Biochemist: A tryptophan sits on a strand at this site, with a phenylalanine nearby and a glutamate-rich loop following it. It belongs to our target, an intracellular proteinase inhibitor BsuPI domain-containing protein from the TACK group of archaea.

The target sequence is: MMCVIGIMLIPQVYALDPLERVPIEFPRLVNAFNSPVSENVNVNQQVQIASEVTNKQGTIQDFVYIVQIRNEDNIIVSLGWSTGTLQPSQTFSQARSWTPDSPGTYTADIFVWKSFSEPEALSEGKTIKITVS

The starting design, a 91-residue minibinder, is: DNEPLNMDKELRQLLKDFQKAFRKAFGKDKSKRAKKVDKLFDELFKAKTKKEFKEKFKEMSKNLMKLESPDMGQVMHPMKNFVQYYARKYN

In silico complex, binder last:
């Protein structure tokens, strides 16, 4: 059988968990200058729902960064996304803006798929709880 | 993969929630594309292998994303729950 030094170490041991291919890290609120913003937000205060996404795979990966905002009744009040392409080991900062128009407690769900036409999750989702006054 | 698909109770319920949300948002849409998405949901429940399911799901998603509705967010939420669970348990 073929004997390449990497073969015995690479095939099964190096397989990524499907949800660890493009991990989402550091989910947070920032302002237009990319400075941290409190999760206690005023009505009409624009914020960015930001994260870092990294391609942990050895091949190029197209992705869509999706943010949805839910109110206390789990009604979606905002849905937005950005598409991109990550080289192996490349990290992008991703952000989607939101301007709340009503007080309440909201949840931002952040998730990353290959695309809308190939809706395959590349990471565990993340959430941010946001209190709007 | 031609592996048999044995949907557990949670996955089946998530697919039902997704289908219900689609029908609520697009039930009055009589376009060929909306009807095709609705038919593909029925086929997804009947899929016998992981390969068959994945192919039909991709086709359903491609057609769904070409539809327009102010309620697309309400469809996307249960779709997200399904996609994330499937990746965790079956991908």
């Amino acid at each position: 059988m073929m004997c390449v030094i990497g073969i015995m170490l690479i095939p099964q041991v190096y397989a990524l968990d499907p949800l660890e291919r493009v991990p989402i890290e550091f989910p947070r609120l920032v302002n237009a200058f990319n400075s941290p913003v409190s999760e206690n937000v005023n009505v009409n205060q624009q914020v960015q729902i930001a994260s870092e996404v990294t391609n942990k795979q050895g091949t190029i990966q197209d992705f869509v960064y999706i943010v949805q905002i839910r109110n206390e009744d789990n009604i979606i009040v905002s849905l937005g996304w950005s598409t991109g392409t990550l080289q192996p080991s490349q990290t992008f900062s991703q952000a989607r803006s939101w301007t709340p128009d009503s007080p309440g407690t909201y949840t931002a769900d952040i998730f990353v798929w290959k695309s809308f036409s190939e809706p395959e999750a590349l990471s565990e989702g993340k959430t941010i709880k946001i209190t709007v006054s | 993969d031609n592996e048999p698909l044995n949907m557990d109770k949670e996955l089946r319920q998530l697919l039902k929630d997704f289908q219900k949300a689609f029908r609520k948002a697009f039930g009055k849409d009589k376009s060929k594309r909306a009807k095709k998405v609705d038919k593909l949901f029925d086929e997804l429940f009947k899929a016998k292998t992981k390969k068959e399911f994945k192919e039909k799901f991709k086709e359903m998603s491609k057609n769904l994303m070409k539809l327009e509705s102010p309620d697309m967010g309400q469809v996307m939420h249960p779709m997200k729950n399904f996609v994330q669970y499937y990746a965790r348990k079956y991908n």

Structural biologist: The binder meets the site mainly with its third and fourth helices. All the structures and outcomes here are computed, and none has experimental support. Each variant is built on and compared with the incumbent, the best design up to that point.

Biochemist: What does lysine in place of the binder's His77 do?

Structural biologist: His77, on helix 4, hydrogen-bonds to the target's Gln68 and rests against its Ile76. The substitution is predicted to weaken binding greatly, and no reliable complex emerges. A flexible, charged chain may be a poor stand-in for a flat ring.

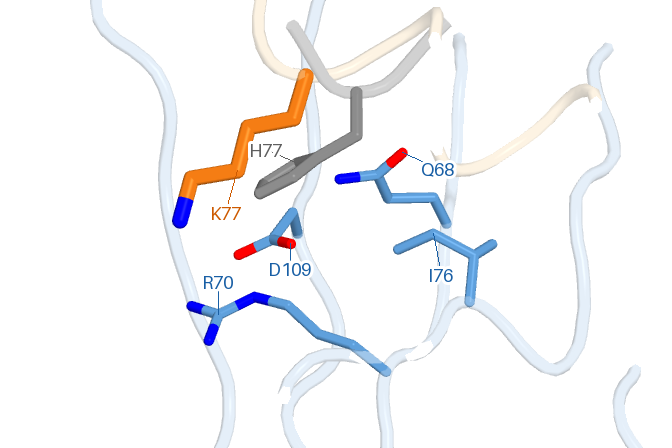
Lysine in place of His77 near the target's Gln68, Arg70 and Ile76, with the old side chain gray, the new one orange and target residues blue. These views use one predicted model apiece and draw its polar contacts as dashes; the text goes by what most predictions agree on, which may be fewer bonds.

Biochemist: And phenylalanine in place of Val83, together with serine in place of Arg88?

Structural biologist: Both are on helix 4. Val83 nestles among the target's Trp113, Pro119, Glu120 and Ala121, while Arg88 touches its Leu19 and forms a salt bridge with its Glu124. The pair is expected to hurt badly, leaving the binder's placement uncertain. Crowding by the ring or loss of the salt bridge could be responsible.

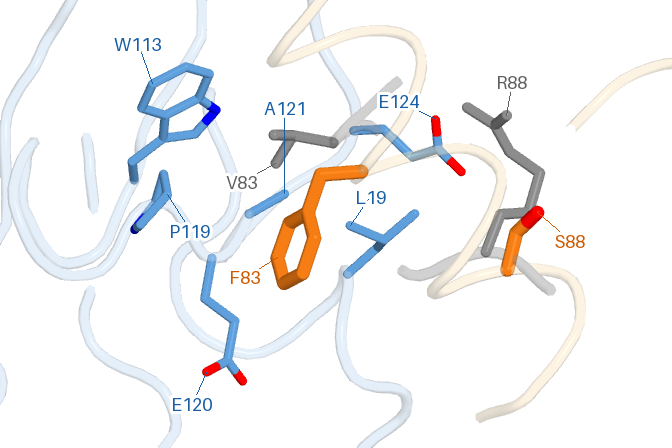
Phenylalanine in place of Val83 and serine in place of Arg88, laid onto the earlier pose by the target's Leu19, Trp113, Pro119 and Glu124.

Biochemist: How about glutamate in place of Asp38 and lysine in place of Pro70?

Structural biologist: Asp38, on helix 2, and Pro70, in a loop, have no lasting contact with the target. The modelled interaction stays about the same. The new residues also stay clear, although the binder's Lys80 and Gln84 lose their contacts with the target's Trp113.

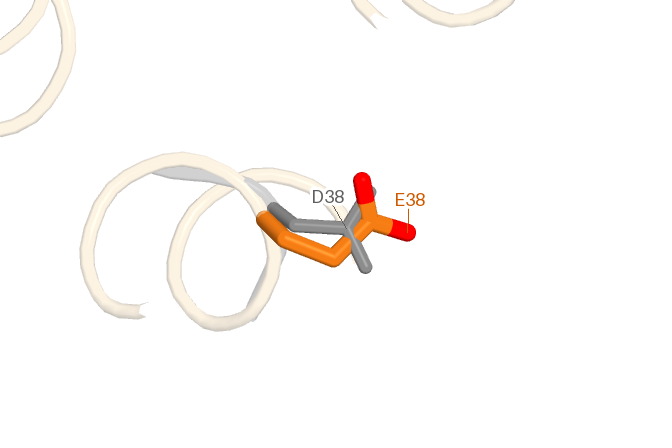
Glutamate in place of Asp38, with no target residue close enough to draw.

Biochemist: What about glutamate in place of Lys80?

Structural biologist: Lys80, on helix 4, lies across the target's Phe111 and Trp113. Here the modelled interaction gets weaker. Glutamate touches both rings and even hydrogen-bonds to Trp113, but the binder's Gln84 loses its own bond to that residue, and its Lys54 loses a salt bridge to the target's Glu120. A carboxylate probably suits this aromatic surface poorly.

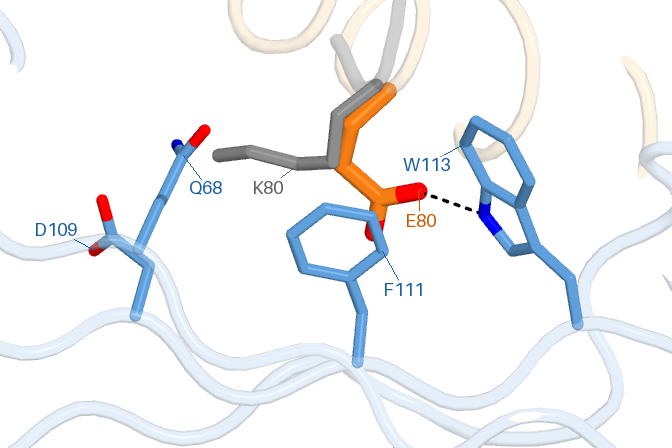
Glutamate in place of Lys80, beside the target's Phe111 and Trp113.

Biochemist: Suppose we have tyrosine in place of Phe57.

Structural biologist: Phe57, on helix 3, packs against the target's Pro119. Binding is predicted to weaken sharply, with no dependable arrangement of the two proteins. Only a hydroxyl is added, so I suspect it lacks room or a polar partner.

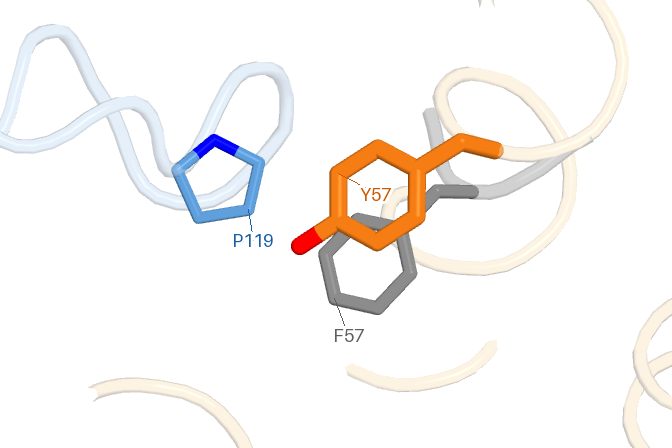
Tyrosine in place of Phe57, near the target's Pro119.

Biochemist: And alanine in place of Phe57?

Structural biologist: That removes the ring lying on the target's Pro119, and it is expected to hurt a great deal. Alanine makes no consistent contact. The binder's Gln74 and Gln84 find new partners, but its Lys54 salt bridge goes, as do the contacts of its Lys80 and Gln84 with the target's Trp113. The ring may help seat the whole interface.

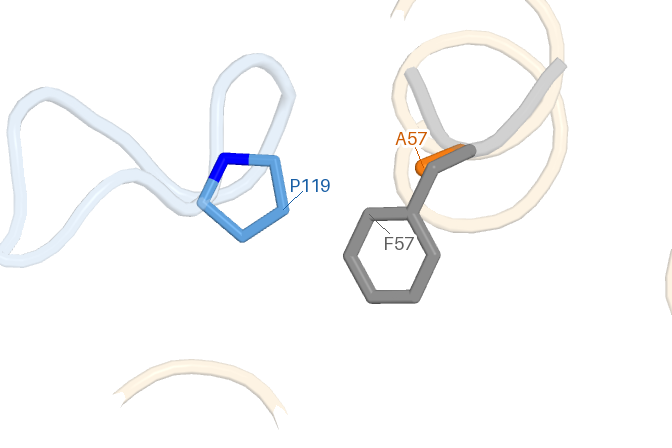
Alanine in place of Phe57, near the target's Pro119.

Biochemist: What happens with glutamate in place of Asp38 and aspartate in place of Glu59?

Structural biologist: Neither position, on helices 2 and 3 respectively, regularly touches the target. The pair is predicted to strengthen binding, and this variant becomes the incumbent. The new residues remain out of contact, and the binder's Lys80 slips off the target's Trp113, so the contacts offer no explanation. Neither substitution appears alone, so I can't divide the credit.

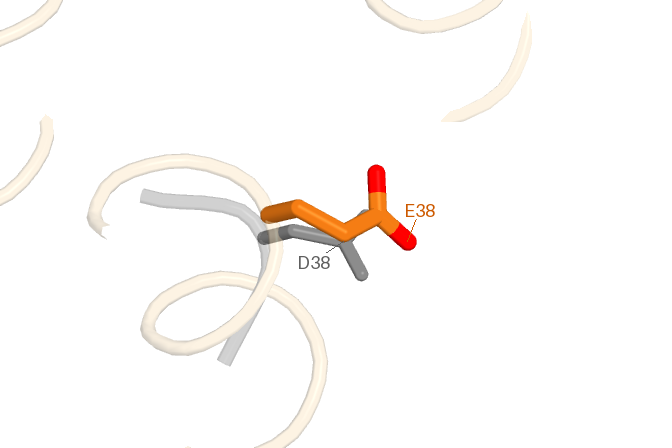
Glutamate in place of Asp38, shown without target residues because none is near.

Biochemist: How does glutamate in place of Gln84 fare?

Structural biologist: Gln84, on helix 4, hydrogen-bonds to the target's Trp113 and the backbone of its Ser123. The modelled interaction gets weaker. Glutamate loses both bonds and only grazes the target's Leu19, Phe111 and Gly125. An amide can both donate and accept hydrogen bonds, whereas a carboxylate only accepts, which may explain the loss.

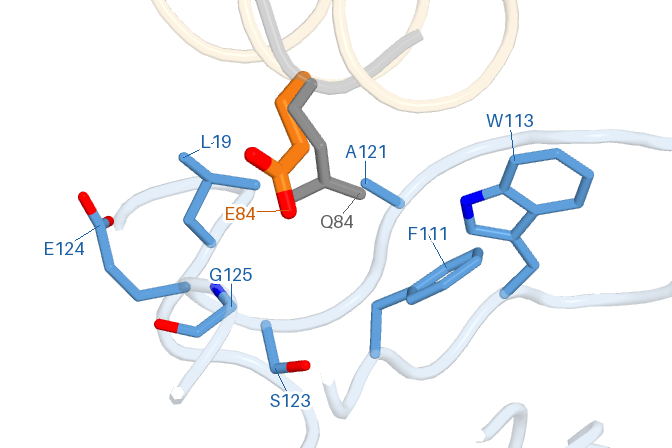
Glutamate in place of Gln84, among the target's Leu19, Phe111, Trp113, Ser123 and Gly125.

Biochemist: What of arginine in place of Met79?

Structural biologist: Met79, on helix 4, fits against the target's Trp113 and Pro119. Arginine is expected to hurt severely, and the prediction settles on no convincing complex. Burying a charge between those rings is probably costly.

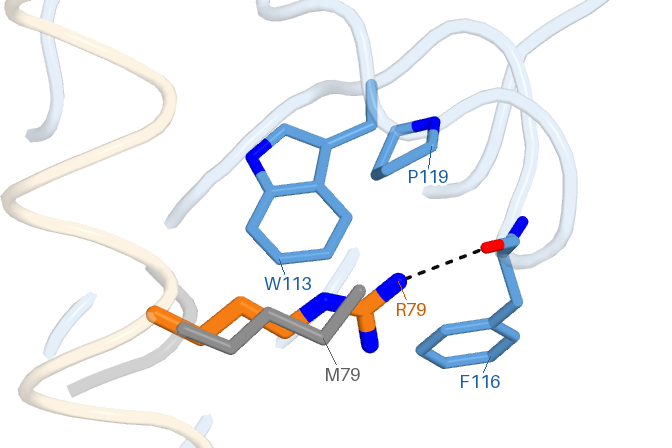
Arginine in place of Met79, by the target's Trp113, Phe116 and Pro119.

Biochemist: And tryptophan in place of His77?

Structural biologist: In the incumbent, His77 hydrogen-bonds to the target's Gln68 and packs against that residue, Arg70 and Ile76. Predicted binding is essentially unchanged, so histidine stays. Tryptophan keeps the packing on Arg70 and Ile76 but loses Gln68, and the binder's Gln74 drops its bond to the target's backbone. Given the lysine result, a ring may matter more here than the hydrogen bond.

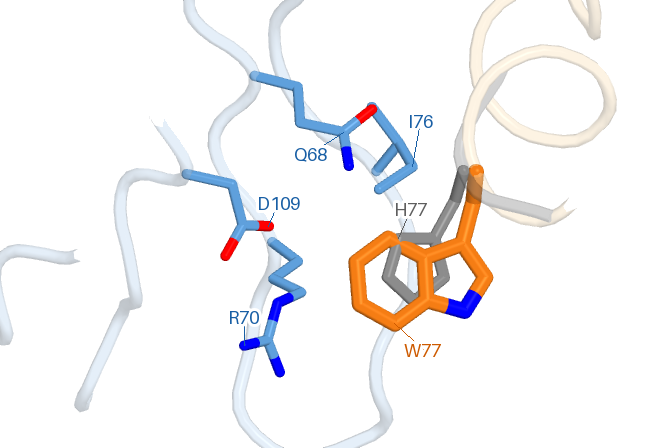
Tryptophan in place of His77, beside the target's Gln68, Arg70 and Ile76.

Biochemist: What does leucine in place of Met65 do?

Structural biologist: Met65, on helix 3, leans on the target's Phe116. The modelled interaction gets much weaker. Yet leucine still touches Phe116, and the binder's Lys62 gains contact with the target's Ser117, so the contacts don't account for it. Perhaps methionine's unbranched, pliable chain fits better.

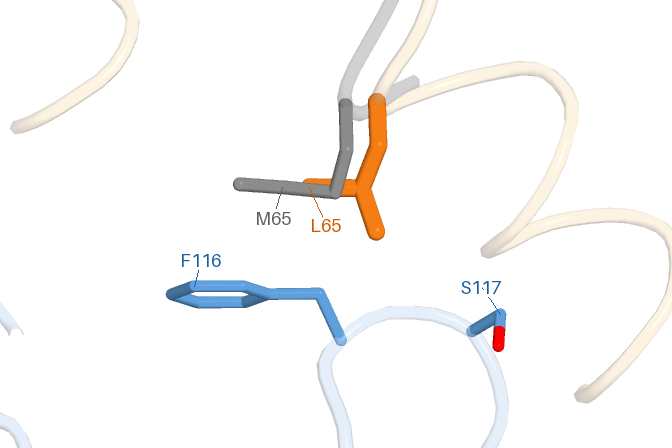
Leucine in place of Met65, next to the target's Phe116 and Ser117.

Biochemist: How about glutamate in place of Gln74?

Structural biologist: Gln74, on helix 4, packs against the target's Ile76 and hydrogen-bonds to its backbone. A large weakening of binding is predicted. Glutamate keeps both contacts and adds the target's Ile75, while the binder's Lys62 and Gln84 also gain contacts. None of that explains the drop, though holding a charge against two isoleucines may be unfavorable.

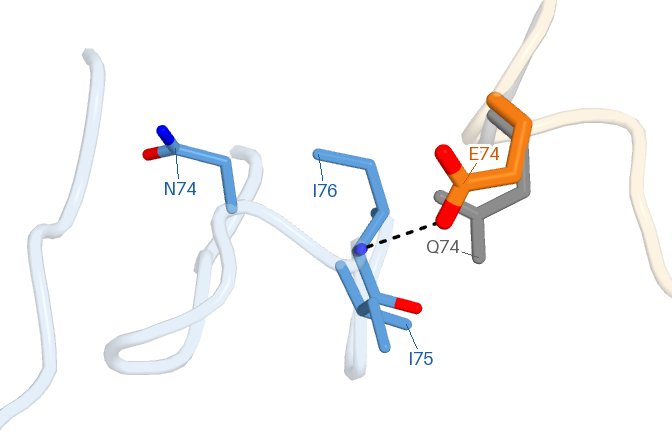
Glutamate in place of Gln74, near the target's Asn74, Ile75 and Ile76.

Biochemist: And arginine in place of Pro78?

Structural biologist: Pro78 is on helix 4, with no persistent target contact. This substitution is expected to help, and it joins the incumbent. Arginine doesn't engage the target either, but the binder's Gln74 gains a hydrogen bond to the backbone of the target's Asn74. Proline lacks the backbone hydrogen a helix uses, so replacing it may let this stretch settle better.

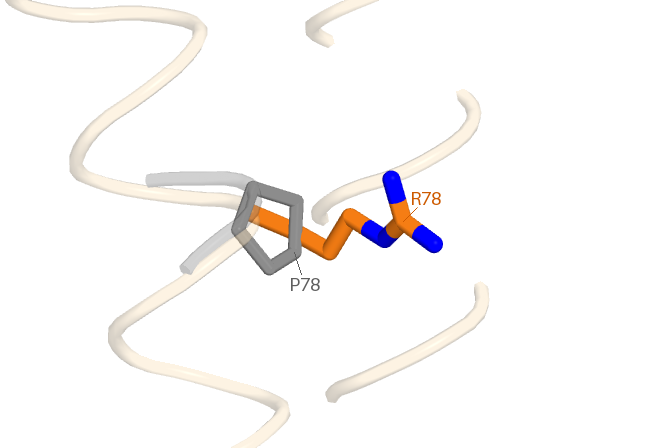
Arginine in place of Pro78, with no target residue near enough to show.

Biochemist: What about histidine in place of Ser61?

Structural biologist: Ser61, on helix 3, hydrogen-bonds to the backbone of the target's Phe116 and touches its Pro119. Histidine is predicted to weaken binding drastically, and no trustworthy docking remains. So close an approach to the backbone probably leaves no room for a ring.

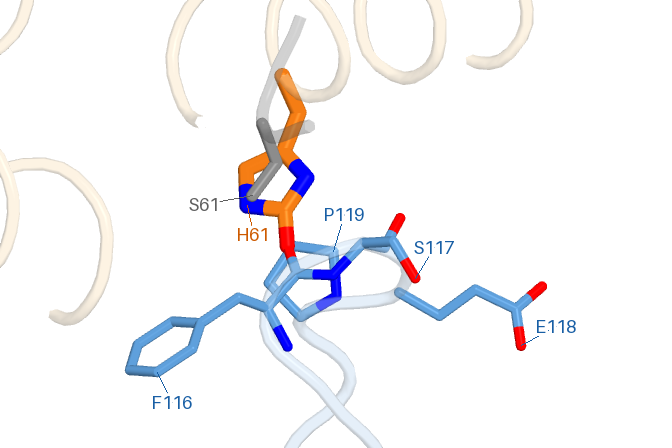
Histidine in place of Ser61, by the target loop from Phe116 to Pro119.

Biochemist: Suppose there is threonine in place of Met76.

Structural biologist: Met76, on helix 4, reaches the target's Leu79, Trp113 and Phe116. The modelled interaction gets far weaker, and the binder has no well-defined position. Threonine is likely too short and polar to fill that hydrophobic hollow.

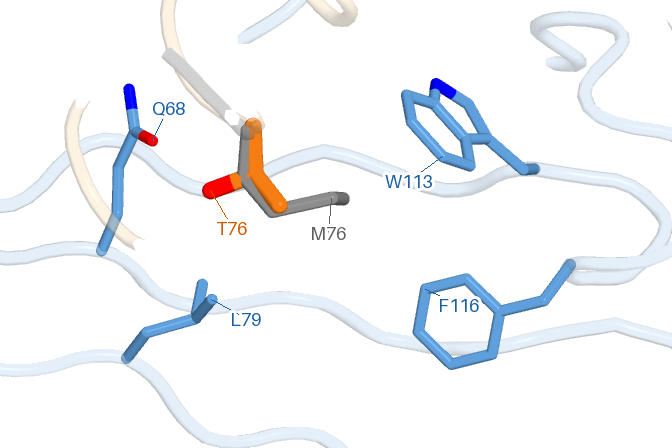
Threonine in place of Met76, near the target's Leu79, Trp113 and Phe116.

Biochemist: And glutamine in place of Met79?

Structural biologist: The methionine there contacts the target's Trp113 and Pro119, and replacing it is expected to hurt considerably. Glutamine keeps Trp113 but loses Pro119. The binder's Ser61 also loses its backbone bond, though its Lys62 reaches the target's Ser117. Together with the arginine result, this suggests the position needs a nonpolar chain.

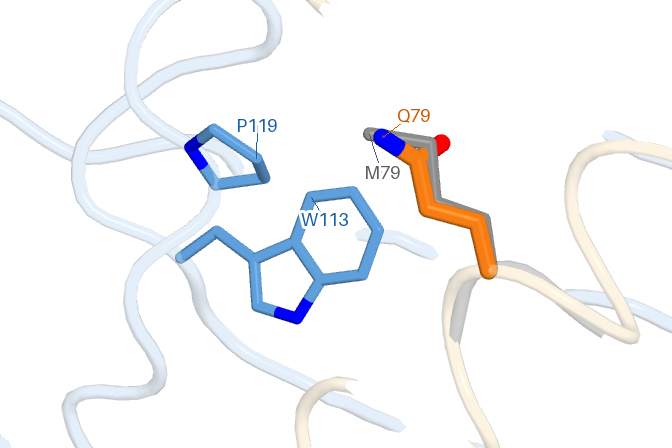
Glutamine in place of Met79, beside the target's Trp113 and Pro119.

Biochemist: What happens with isoleucine in place of Lys80?

Structural biologist: In the incumbent, Lys80 touches only the target's Phe111. The modelled interaction gets stronger, and isoleucine is carried forward. It covers both Phe111 and Trp113, and the binder's Gln84 now meets Phe111 too. The binder does give up its contacts with the target's Asn74 and Ala121. These aromatic rings seem to prefer a hydrocarbon to either charge.

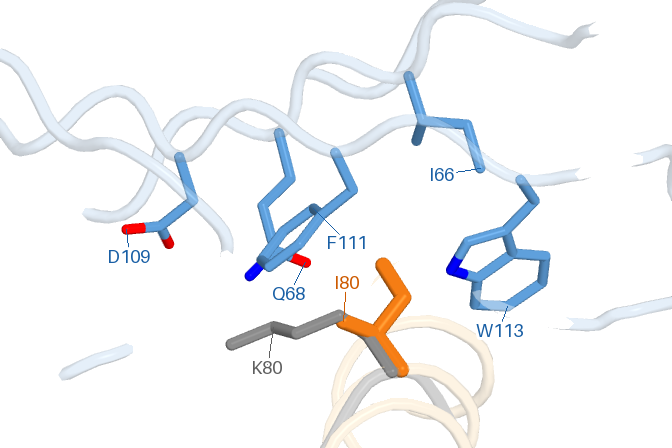
Isoleucine in place of Lys80, by the target's Ile66, Phe111 and Trp113.

Biochemist: How about alanine in place of Phe57 with histidine in place of Met65?

Structural biologist: Phe57 rests on the target's Pro119, and Met65 now touches its Trp81 as well as Phe116. Together the substitutions are predicted to weaken binding. Alanine just brushes Pro119, histidine keeps only Phe116, and the binder's Val83 loses the target's Glu120. Reduced packing is a plausible cause. The alanine is unfavorable alone in an earlier design, but histidine's share is unknown.

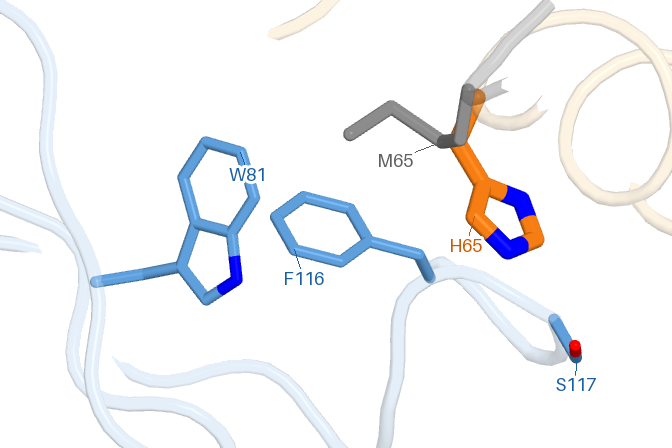
Histidine in place of Met65, near the target's Trp81, Phe116 and Ser117.

Biochemist: And threonine in place of Gln74?

Structural biologist: Gln74 still packs on the target's Ile76 and bonds to its backbone. The substitution is expected to hurt. Threonine makes only glancing contact, without the hydrogen bond, and the binder's Met65 loses the target's Trp81. With glutamate also unfavorable, the position seems to need both reach and neutrality.

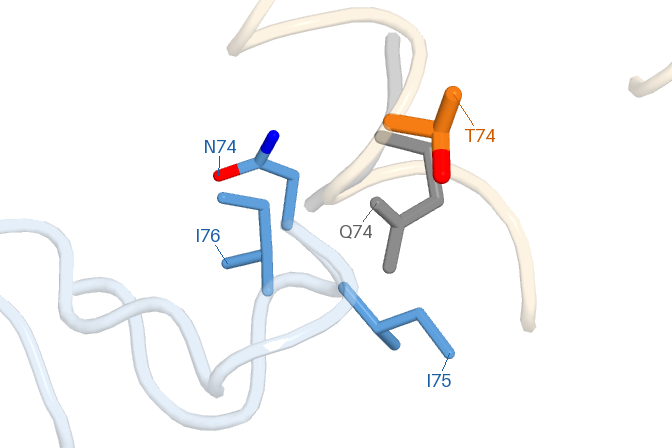
Threonine in place of Gln74, near the target's Asn74, Ile75 and Ile76.

Biochemist: Which design comes out best overall?

Structural biologist: The one carrying Glu38, Asp59, Arg78 and Ile80. It is predicted to bind much more strongly than the start, with a confidently modelled interface, although only Ile80 of those four touches the target.

Its sequence is: DNEPLNMDKELRQLLKDFQKAFRKAFGKDKSKRAKKVEKLFDELFKAKTKKEFKEKFKDMSKNLMKLESPDMGQVMHRMINFVQYYARKYN

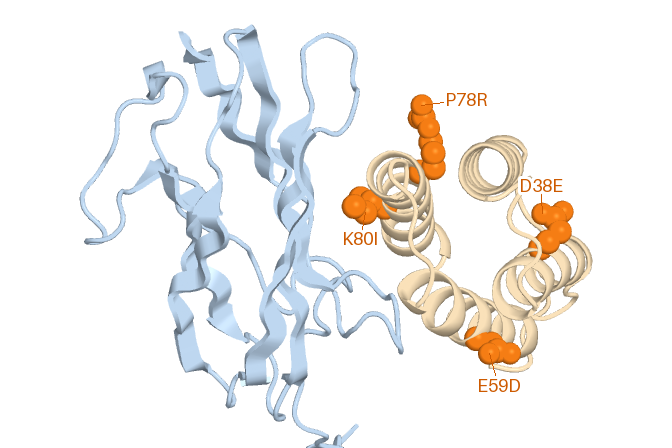
The whole final complex, with the target pale blue, the binder pale orange and side chains that differ from the start as orange spheres.

Biochemist: So what does this target want from a binder?

Structural biologist: The predictions favor close nonpolar cover for the target's Phe111, Trp113, Phe116 and Pro119. On the binder, that means phenylalanine at 57, methionines at 65, 76 and 79, and isoleucine at 80. Val83 sits in the same patch, and Arg88 pairs with the target's Glu124, though their separate importance is unresolved.

Around that core, they favor a small serine at 61 and neutral glutamines at 74 and 84, all hydrogen-bonding to the target's backbone. Position 77 takes a ring, either histidine or tryptophan, and 78 does better with arginine than proline.

They disfavor negative charge at 74, 80 and 84, lysine at 77, polar replacements at 76 and 79, and bulk at 61. Even tyrosine at 57 or leucine at 65 is predicted to be costly, so a similar side chain is no guarantee of a similar fit.